# Designing a minibinder for the strand edge of an Asp23/Gls24 protein

An exposed beta strand poses an awkward chemical problem: its backbone offers hydrogen bonds, but only to a partner held in register. On this target, an Asp23/Gls24 family protein from Actinomycetes, the strand lay beside a helix bearing greasy side chains, with charged residues around the rim. The 89-residue minibinder had all three kinds of surface to contend with.

Target sequence: MPLPPPAERGATVIPDRVVARIATRVARTALARRAAPPRGGHPEAVAPPDASAATRGGTTRLHLAVDLPYPTDIPGVSLDIQRDVAERVTELTGLPVTEVTVTVRRLVPKAGFARGRVQ

Starting binder: GVRIRRGRAIAGPDLGPDIEFTLVLIDPDRGIRNIVEITLRRREDVEHMRDNLRWMLRHPRSPEQRRDAEEMLRAVEEFLRRLEEEERQ

Here is the predicted structure of the unmutated complex.
């Protein structure tokens, strides 16, 4: 994270593991803000997100693995999370994020929701 | 706003539960080209996405969102039809 001295201007190598840890924390905050977890019932816990990162040529690609509740605006929430994560990771690392892919591990129905019966 | 530039469905050739269905989302309003790929790896989650997209079409928030959801639903339904055909063997 620290900026190099001016006389040594050049890329500071930030390990992919460090970028991934930052992305995981940012994604957790973004998900909490944008997608309310499901309540009650069972099976229940929406697992926290996981992130991985690969930096090549001074730019970073991120992969997020998430659980999302539904019904919700899944595409809109996913794009909002992508934006939040990309912007915040760039702020914290100085590395432009050019891609955020999202794997949805599970879609978890909100309490009372069933196929064909939207409450 | 958000626009769907393309949906991509990849049917898994494996006989097990492993599948891959990917939607590629591009937000043209941002200064850099942002690409988000949403990947669903279980048939039941693709079915949940179908149900969610149908819900979105019953509760449209904008003409843009409606158009995006219609495109995505078409891709999801085509993928599910393909899976059903492969399972009938």
């Amino acid at each position: 994270m620290p900026l190099p001295p001016p006389a040594e201007r050049g890329a500071t190598v930030i390990p992919d593991r460090v970028v991934a840890r930052i992305a995981t924390r940012v994604a957790r905050t973004a998900l909490a803000r944008r997608a309310a977890p499901p309540r009650g019932g069972h099976p229940e816990a929406v697992a926290p997100p996981d992130a991985s990162a690969a930096t090549r040529g001074g730019t970073t690609r991120l992969h997020l693995a998430v659980d999302l509740p539904y019904p919700t605006d899944i595409p809109g929430v996913s794009l909002d999370i992508q934006r939040d994560v990309a912007e915040r990771v760039t702020e914290l690392t100085g590395l432009p994020v050019t891609e955020v892919t999202v794997t949805v591990r599970r879609l978890v129905p909100k309490a009372g929701f069933a196929r064909g019966r939207v409450q | 706003g958000v626009r769907i530039r393309r949906g991509r469905a990849i049917a898994g050739p494996d006989l097990g539960p492993d599948i891959e269905f990917t939607l590629v989302l591009i937000d043209p309003d941002r200064g850099i080209r942002n690409i988000v790929e949403i990947t669903l790896r279980r048939r039941e989650d693709v079915e949940h996405m179908r149900d969610n997209l149908r819900w979105m079409l019953r509760h449209p928030r904008s003409p843009e969102q409606r158009r995006d959801a219609e495109e995505m639903l078409r891709a999801v339904e085509e993928f599910l039809r393909r899976l059903e055909e492969e399972e009938r063997q």

Every structure and binding outcome here was predicted by computer, not measured. In each round, a script made substitutions in the best design so far, the incumbent.

## The loop facing the target helix

Round 1 changed I to P at position 26, and predicted binding went up. Binder I26 had made no lasting contact, and proline only grazed target L79. The pose shifted, however: binder I32 and R33 met target E99, and R33 paired with the backbone of target T98, while binder V36 and I38 lost helix contacts. Proline restricts the backbone and may have favored this arrangement. The variant became the incumbent.

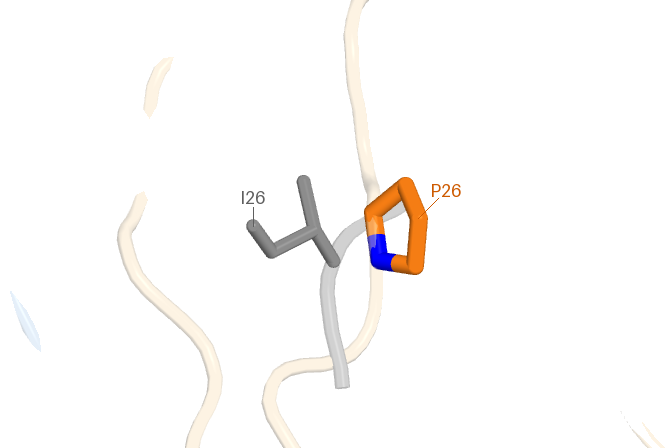
I to P at position 26, with the old side chain gray and the new one orange; target residues, blue in these close-ups, are too distant to be drawn here. Each close-up shows one of several predicted models, with close polar atoms joined by dashes; some don't hold up in repeat predictions, and the text doesn't count them.

Round 2 combined D to E at position 27, N to E at 52 and R to Y at 58. Computed affinity fell sharply, and no reliable pose emerged. Binder D27 had formed a salt bridge with target R83, and N52 a hydrogen bond to the target's T72 backbone. Putting a charge at 52 may have been costly, but the substitutions were not separated.

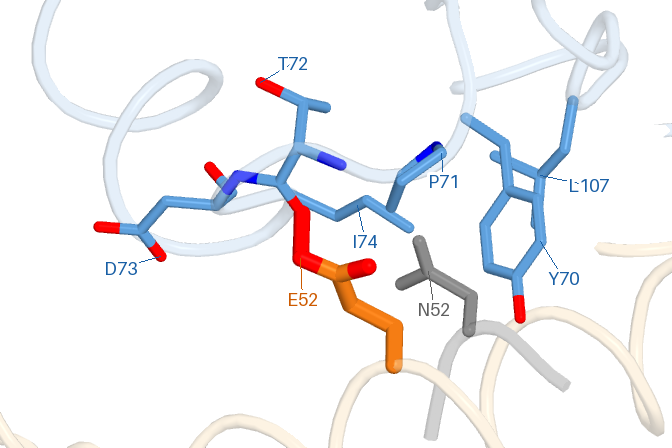
N to E at position 52, with target Y70, T72, I74 and L107.

In round 3, L to R at position 23, R to H at 30 and D to E at 51 were together predicted to preserve affinity. Histidine still lay against target R83, without arginine's like charge. The other positions had only brushed target P75 and Y70. The incumbent stayed.

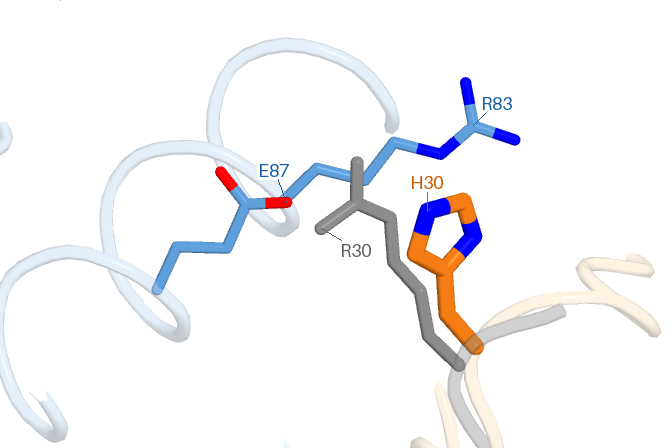
R to H at position 30, with target R83 and E87.

Round 4 tried I to Y at position 32, and predicted binding dropped steeply. Isoleucine had rested against target E99, whereas tyrosine merely skimmed T98. A large, rigid ring may suit this spot less well than an aliphatic chain.

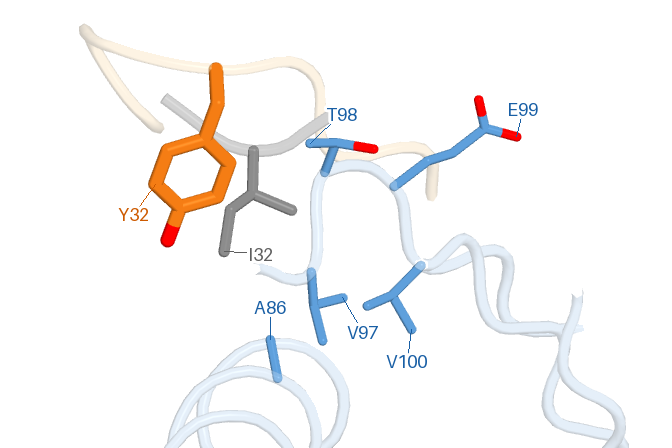
I to Y at position 32, with target A86, V97, T98 and E99.

For the round 5 variant, R to E at position 30, computed affinity held steady. Reversing the charge might seem attractive beside target R83, but glutamate found no lasting partner, and binder D27 lost its salt bridge to that arginine. The variant was not kept.

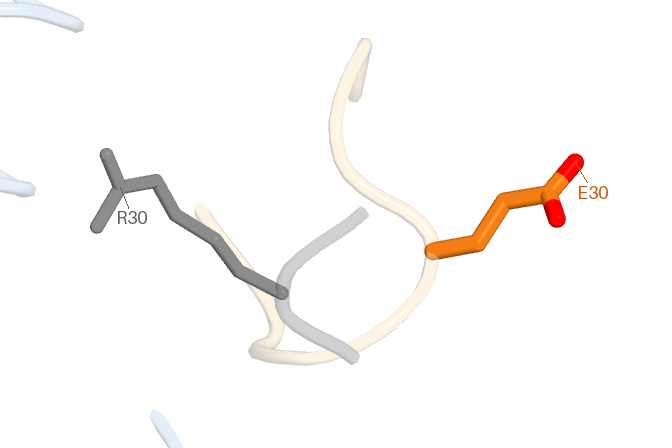
R to E at position 30, with the old binder overlaid on the new pose and no target residue near enough to draw.

## The binder helix and the pairing strand

Round 6's N to I at position 52 was predicted to reduce affinity relative to the incumbent. Isoleucine kept contact with target Y70 and L107 and added I74, but could not replace asparagine's hydrogen bond to the T72 backbone. Even in greasy surroundings, that polar bond seemed worth more than extra packing.

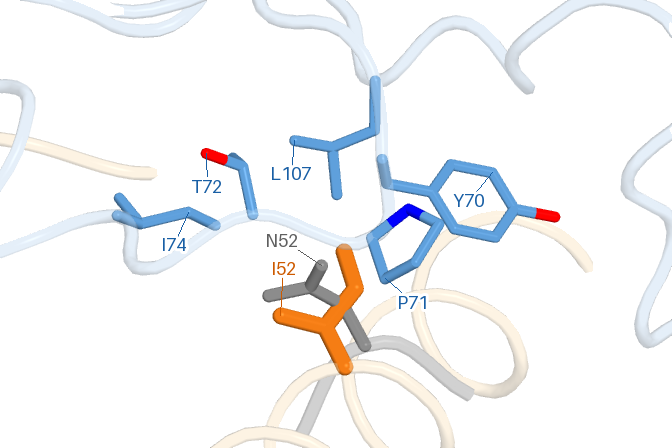
N to I at position 52, with target Y70, T72, I74 and L107.

Round 7 brought R to A at position 30, D to F at 45 and R to K at 61, and predicted binding went far down. Phenylalanine gave up the salt bridge to target R106 for a glancing touch on L107. Alanine lost target R83, while lysine kept the bridge to target D73. Binder strand contacts with target Q82 and T103 also vanished; no single substitution could be blamed.

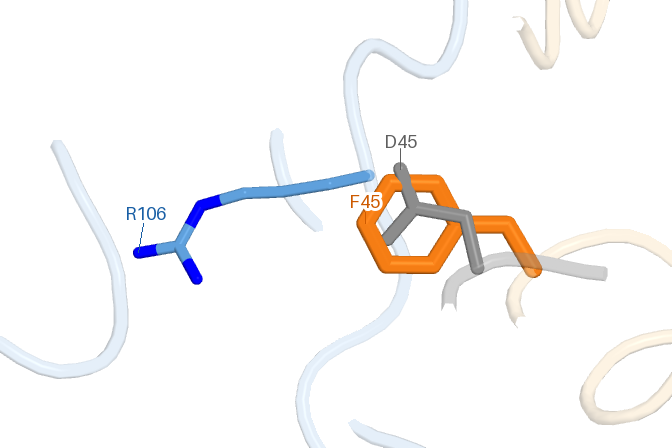
D to F at position 45, with target R106.

With R to E at position 58 in round 8, modelled affinity stayed level. Neither side chain in this binder helix position engaged the target consistently, which probably explains why the charge reversal mattered so little.

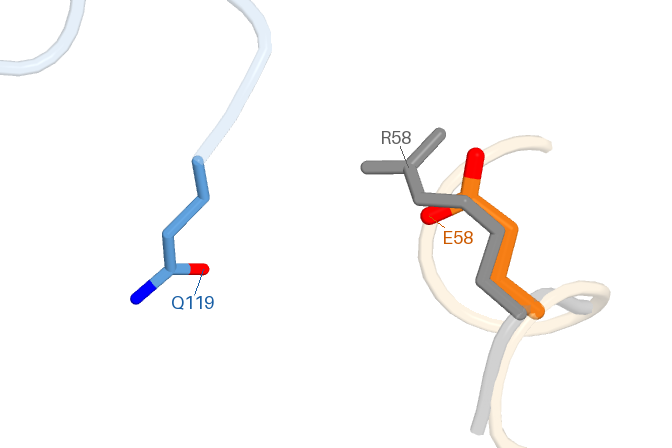
R to E at position 58, with target Q119.

Round 9's I to L at position 35 was predicted to weaken binding. Binder I35 had lain against target E99 and T101, with its backbone hydrogen-bonded to Q82, V100 and V102. Leucine kept only faint contacts. Beta-branched residues such as isoleucine favor strand geometry, a plausible reason why an isomer fared worse.

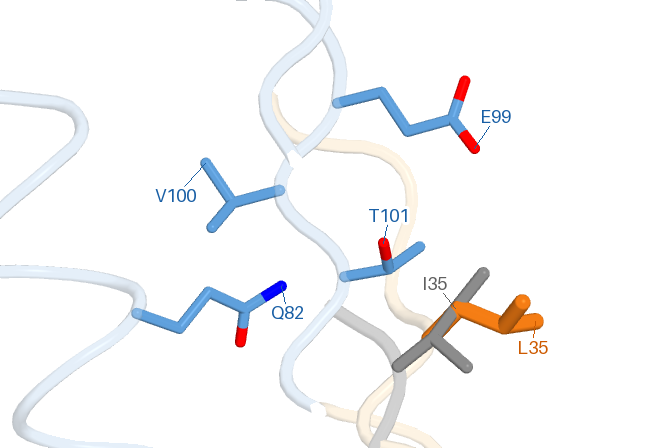
I to L at position 35, with target Q82, E99, V100 and T101.

Round 10 joined R to L at position 30, E to L at 37 and N to I at 52, and predicted binding fell a long way. Binder L30 touched target R83 and E87. L37 preserved the backbone pairing but lost the hydrogen bond to target T103, and I52 again gave up the bond to target T72. The decline exceeded that of I52 alone, suggesting that the leucines added to the cost.

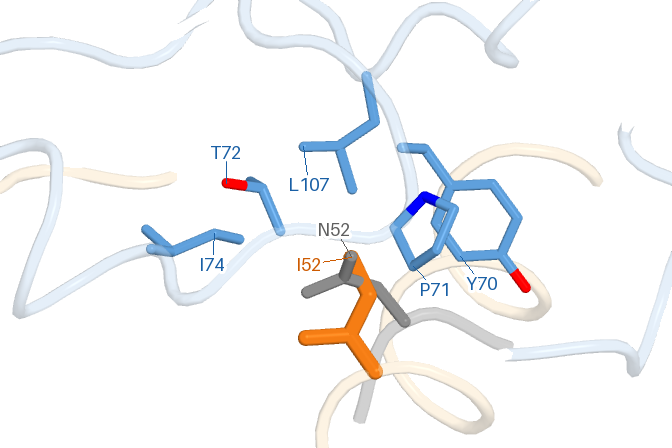
N to I at position 52, with target Y70, P71, T72, I74 and L107.

For the round 11 variant, with E to R at position 37, R to Y at 42 and Q to R at 65, computed affinity improved. Binder R37 lay across target T101 and T103, and binder T39 gained backbone pairing with target V104. Y42 made no lasting contact but removed a positive charge near target R106. R65 exchanged a hydrogen bond to target D73 for packing against P75. Credit could not be divided, and all three entered the new incumbent.

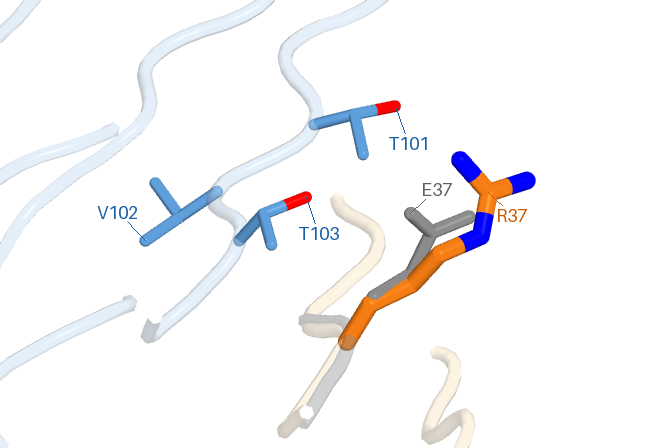
E to R at position 37, with target T101, V102 and T103.

In round 12, L to I at position 23, R to Q at 37 and R to E at 65 were predicted to lower affinity. Binder I23 just reached target P75, and Q37 kept the strand pairing while hydrogen-bonding to target T103. E65 left P75 and placed a negative charge near target D73, making repulsion a reasonable, though unisolated, suspect.

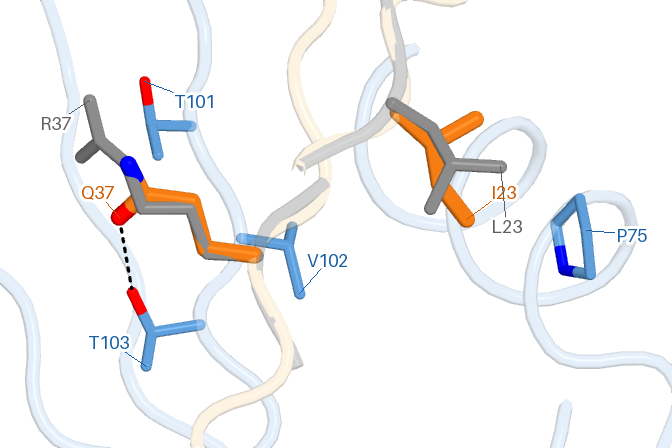
R to Q at position 37 and L to I at 23, with target P75, T101, V102 and T103.

## Where the loop enters the strand

Round 13 changed D to E at position 27, and predicted binding stayed put. The longer acid kept the salt bridge to target R83 and added contact with L79, while binder I32 and R37 each lost some packing. This substitution alone therefore did not account for round 2.

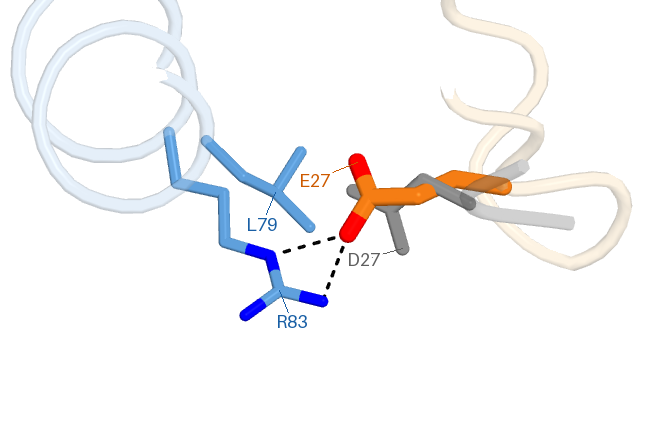
D to E at position 27, with target L79 and R83.

For round 14's I to L at position 32, computed affinity was essentially unchanged. Leucine retained target E99 and also reached R83, A86, V97 and T98. An aliphatic replacement was tolerated, but its wider footprint did not earn it the incumbent's place.

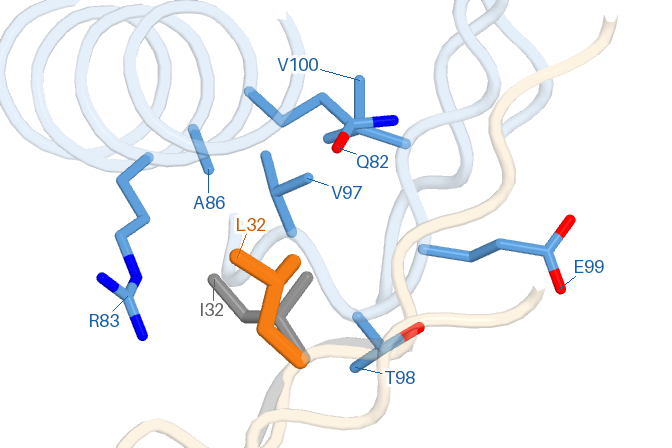
I to L at position 32, with target R83, A86, V97, T98 and E99.

Round 15's N to H at position 34 was predicted to maintain affinity. Histidine sat against target L79 and Q82 just as asparagine had, so either polar residue seemed adequate on this side of the binder strand.

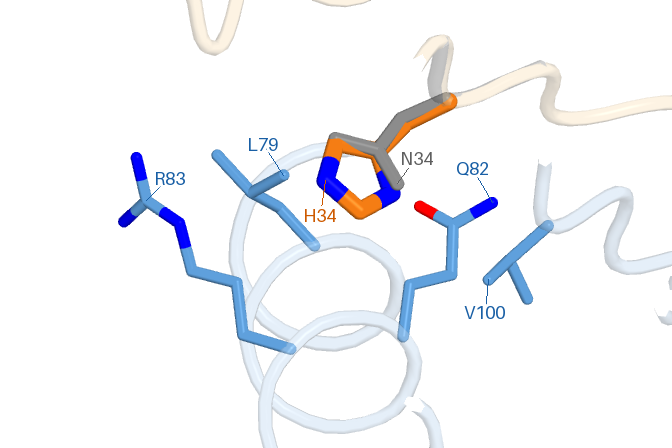
N to H at position 34, with target L79, Q82, R83 and V100.

Round 16 altered consecutive strand residues: N to A at position 34, I to L at 35 and V to I at 36. Predicted binding dropped heavily. Alanine only brushed target L79 and Q82, and I36 added target P75. Leucine kept its backbone bonds this time but lost target E99, as did the salt bridge from binder R33. With round 9, this suggested that position 35 matters for side-chain fit as well as pairing, although its neighbors may have contributed.

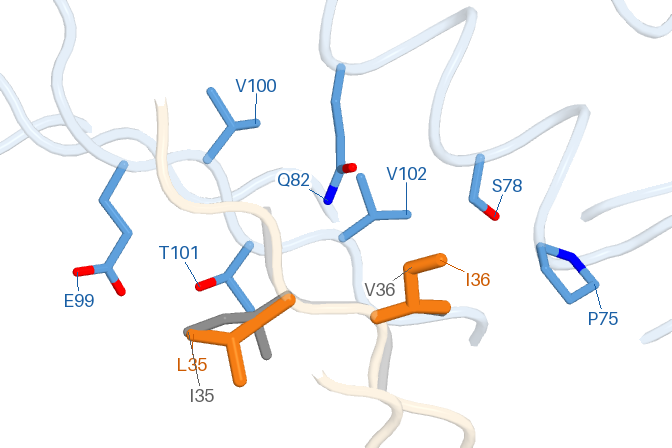
I to L at position 35 and V to I at 36, with target P75, S78, Q82, E99 and T101.

## The charged rim

With E to Y at position 44 in round 17, modelled affinity held level. Tyrosine found no stable partner, and the salt bridges from binder positions 44 and 45 to target R106 both disappeared. Such bridges may be worth little when water competes for the charges.

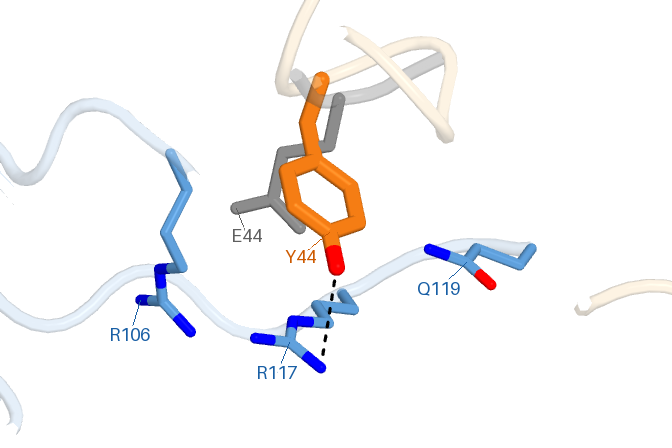
E to Y at position 44, with target R106, R117 and Q119.

In round 18, R to Q at position 37, D to N at 45 and R to K at 61 were predicted to leave affinity about the same. Binder Q37 kept its pairing and hydrogen-bonded to target T103, while N45 and K61 lost their salt bridges to target R106 and D73. This pointed away from Q37 as the cause in round 12, and toward phenylalanine's bulk or the alanine in round 7, rather than the lost bridge.

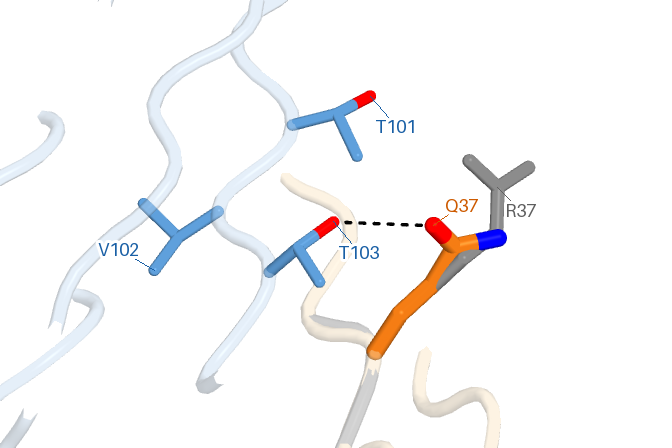
R to Q at position 37, with target T101, V102 and T103.

Round 19 combined D to N at position 27, R to G at 30 and I to Y at 32, and predicted binding went down. Binder positions 27 and 30 both lost target R83. Tyrosine now nestled against target A86, V97, T98 and V100, but again left E99. As in round 14, a broader footprint brought no gain.

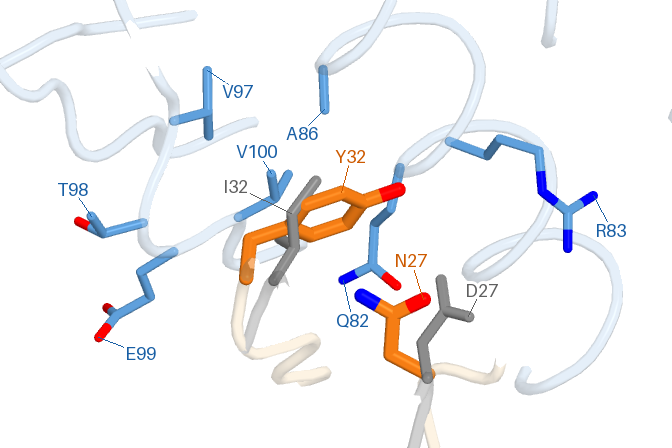
I to Y at position 32 and D to N at 27, with target R83, A86, V97, T98 and V100.

## What the target wants

The best design came from round 11 and carried P26, R37, Y42 and R65. Its modelled interface was confident, and its predicted binding was far stronger than the starting binder's.

Final binder: GVRIRRGRAIAGPDLGPDIEFTLVLPDPDRGIRNIVRITLRYREDVEHMRDNLRWMLRHPRSPERRRDAEEMLRAVEEFLRRLEEEERQ

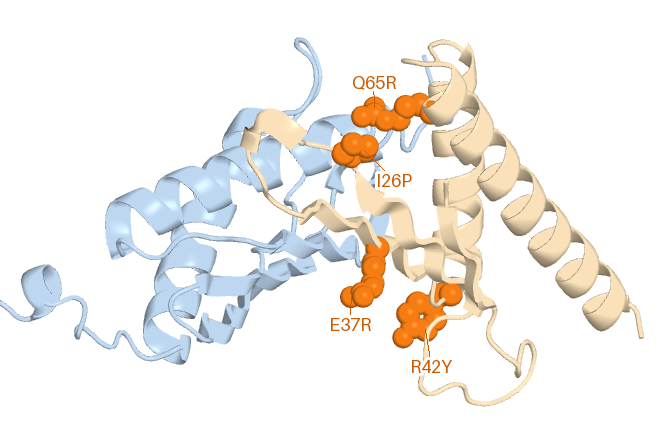
The final complex, with the target pale blue, the binder pale orange and side chains that differ from the start shown as orange spheres.

The predictions favored a binder strand, positions 33 to 39, paired along target T98 to V104. They preferred isoleucine over leucine at binder position 35, an aliphatic residue over tyrosine at 32, and proline over isoleucine at 26. Arginine or glutamine served at 37, and asparagine or histidine at 34.

Beside the strand, binder L25, I38, M49, W55 and M56 covered the target surface around P71, I74, P75 and L79, though none was varied. Within that patch, the predictions favored asparagine at binder position 52, able to hydrogen-bond to the target's T72 backbone.

The rim was more forgiving: salt bridges to target R106 and D73 could be lost with little predicted cost. Designs with an acid at binder position 65 or phenylalanine at 45 fared poorly, although only in combinations. Above all, the predictions argued against trading a well-placed hydrogen bond or a fitting strand residue for extra bulk and grease.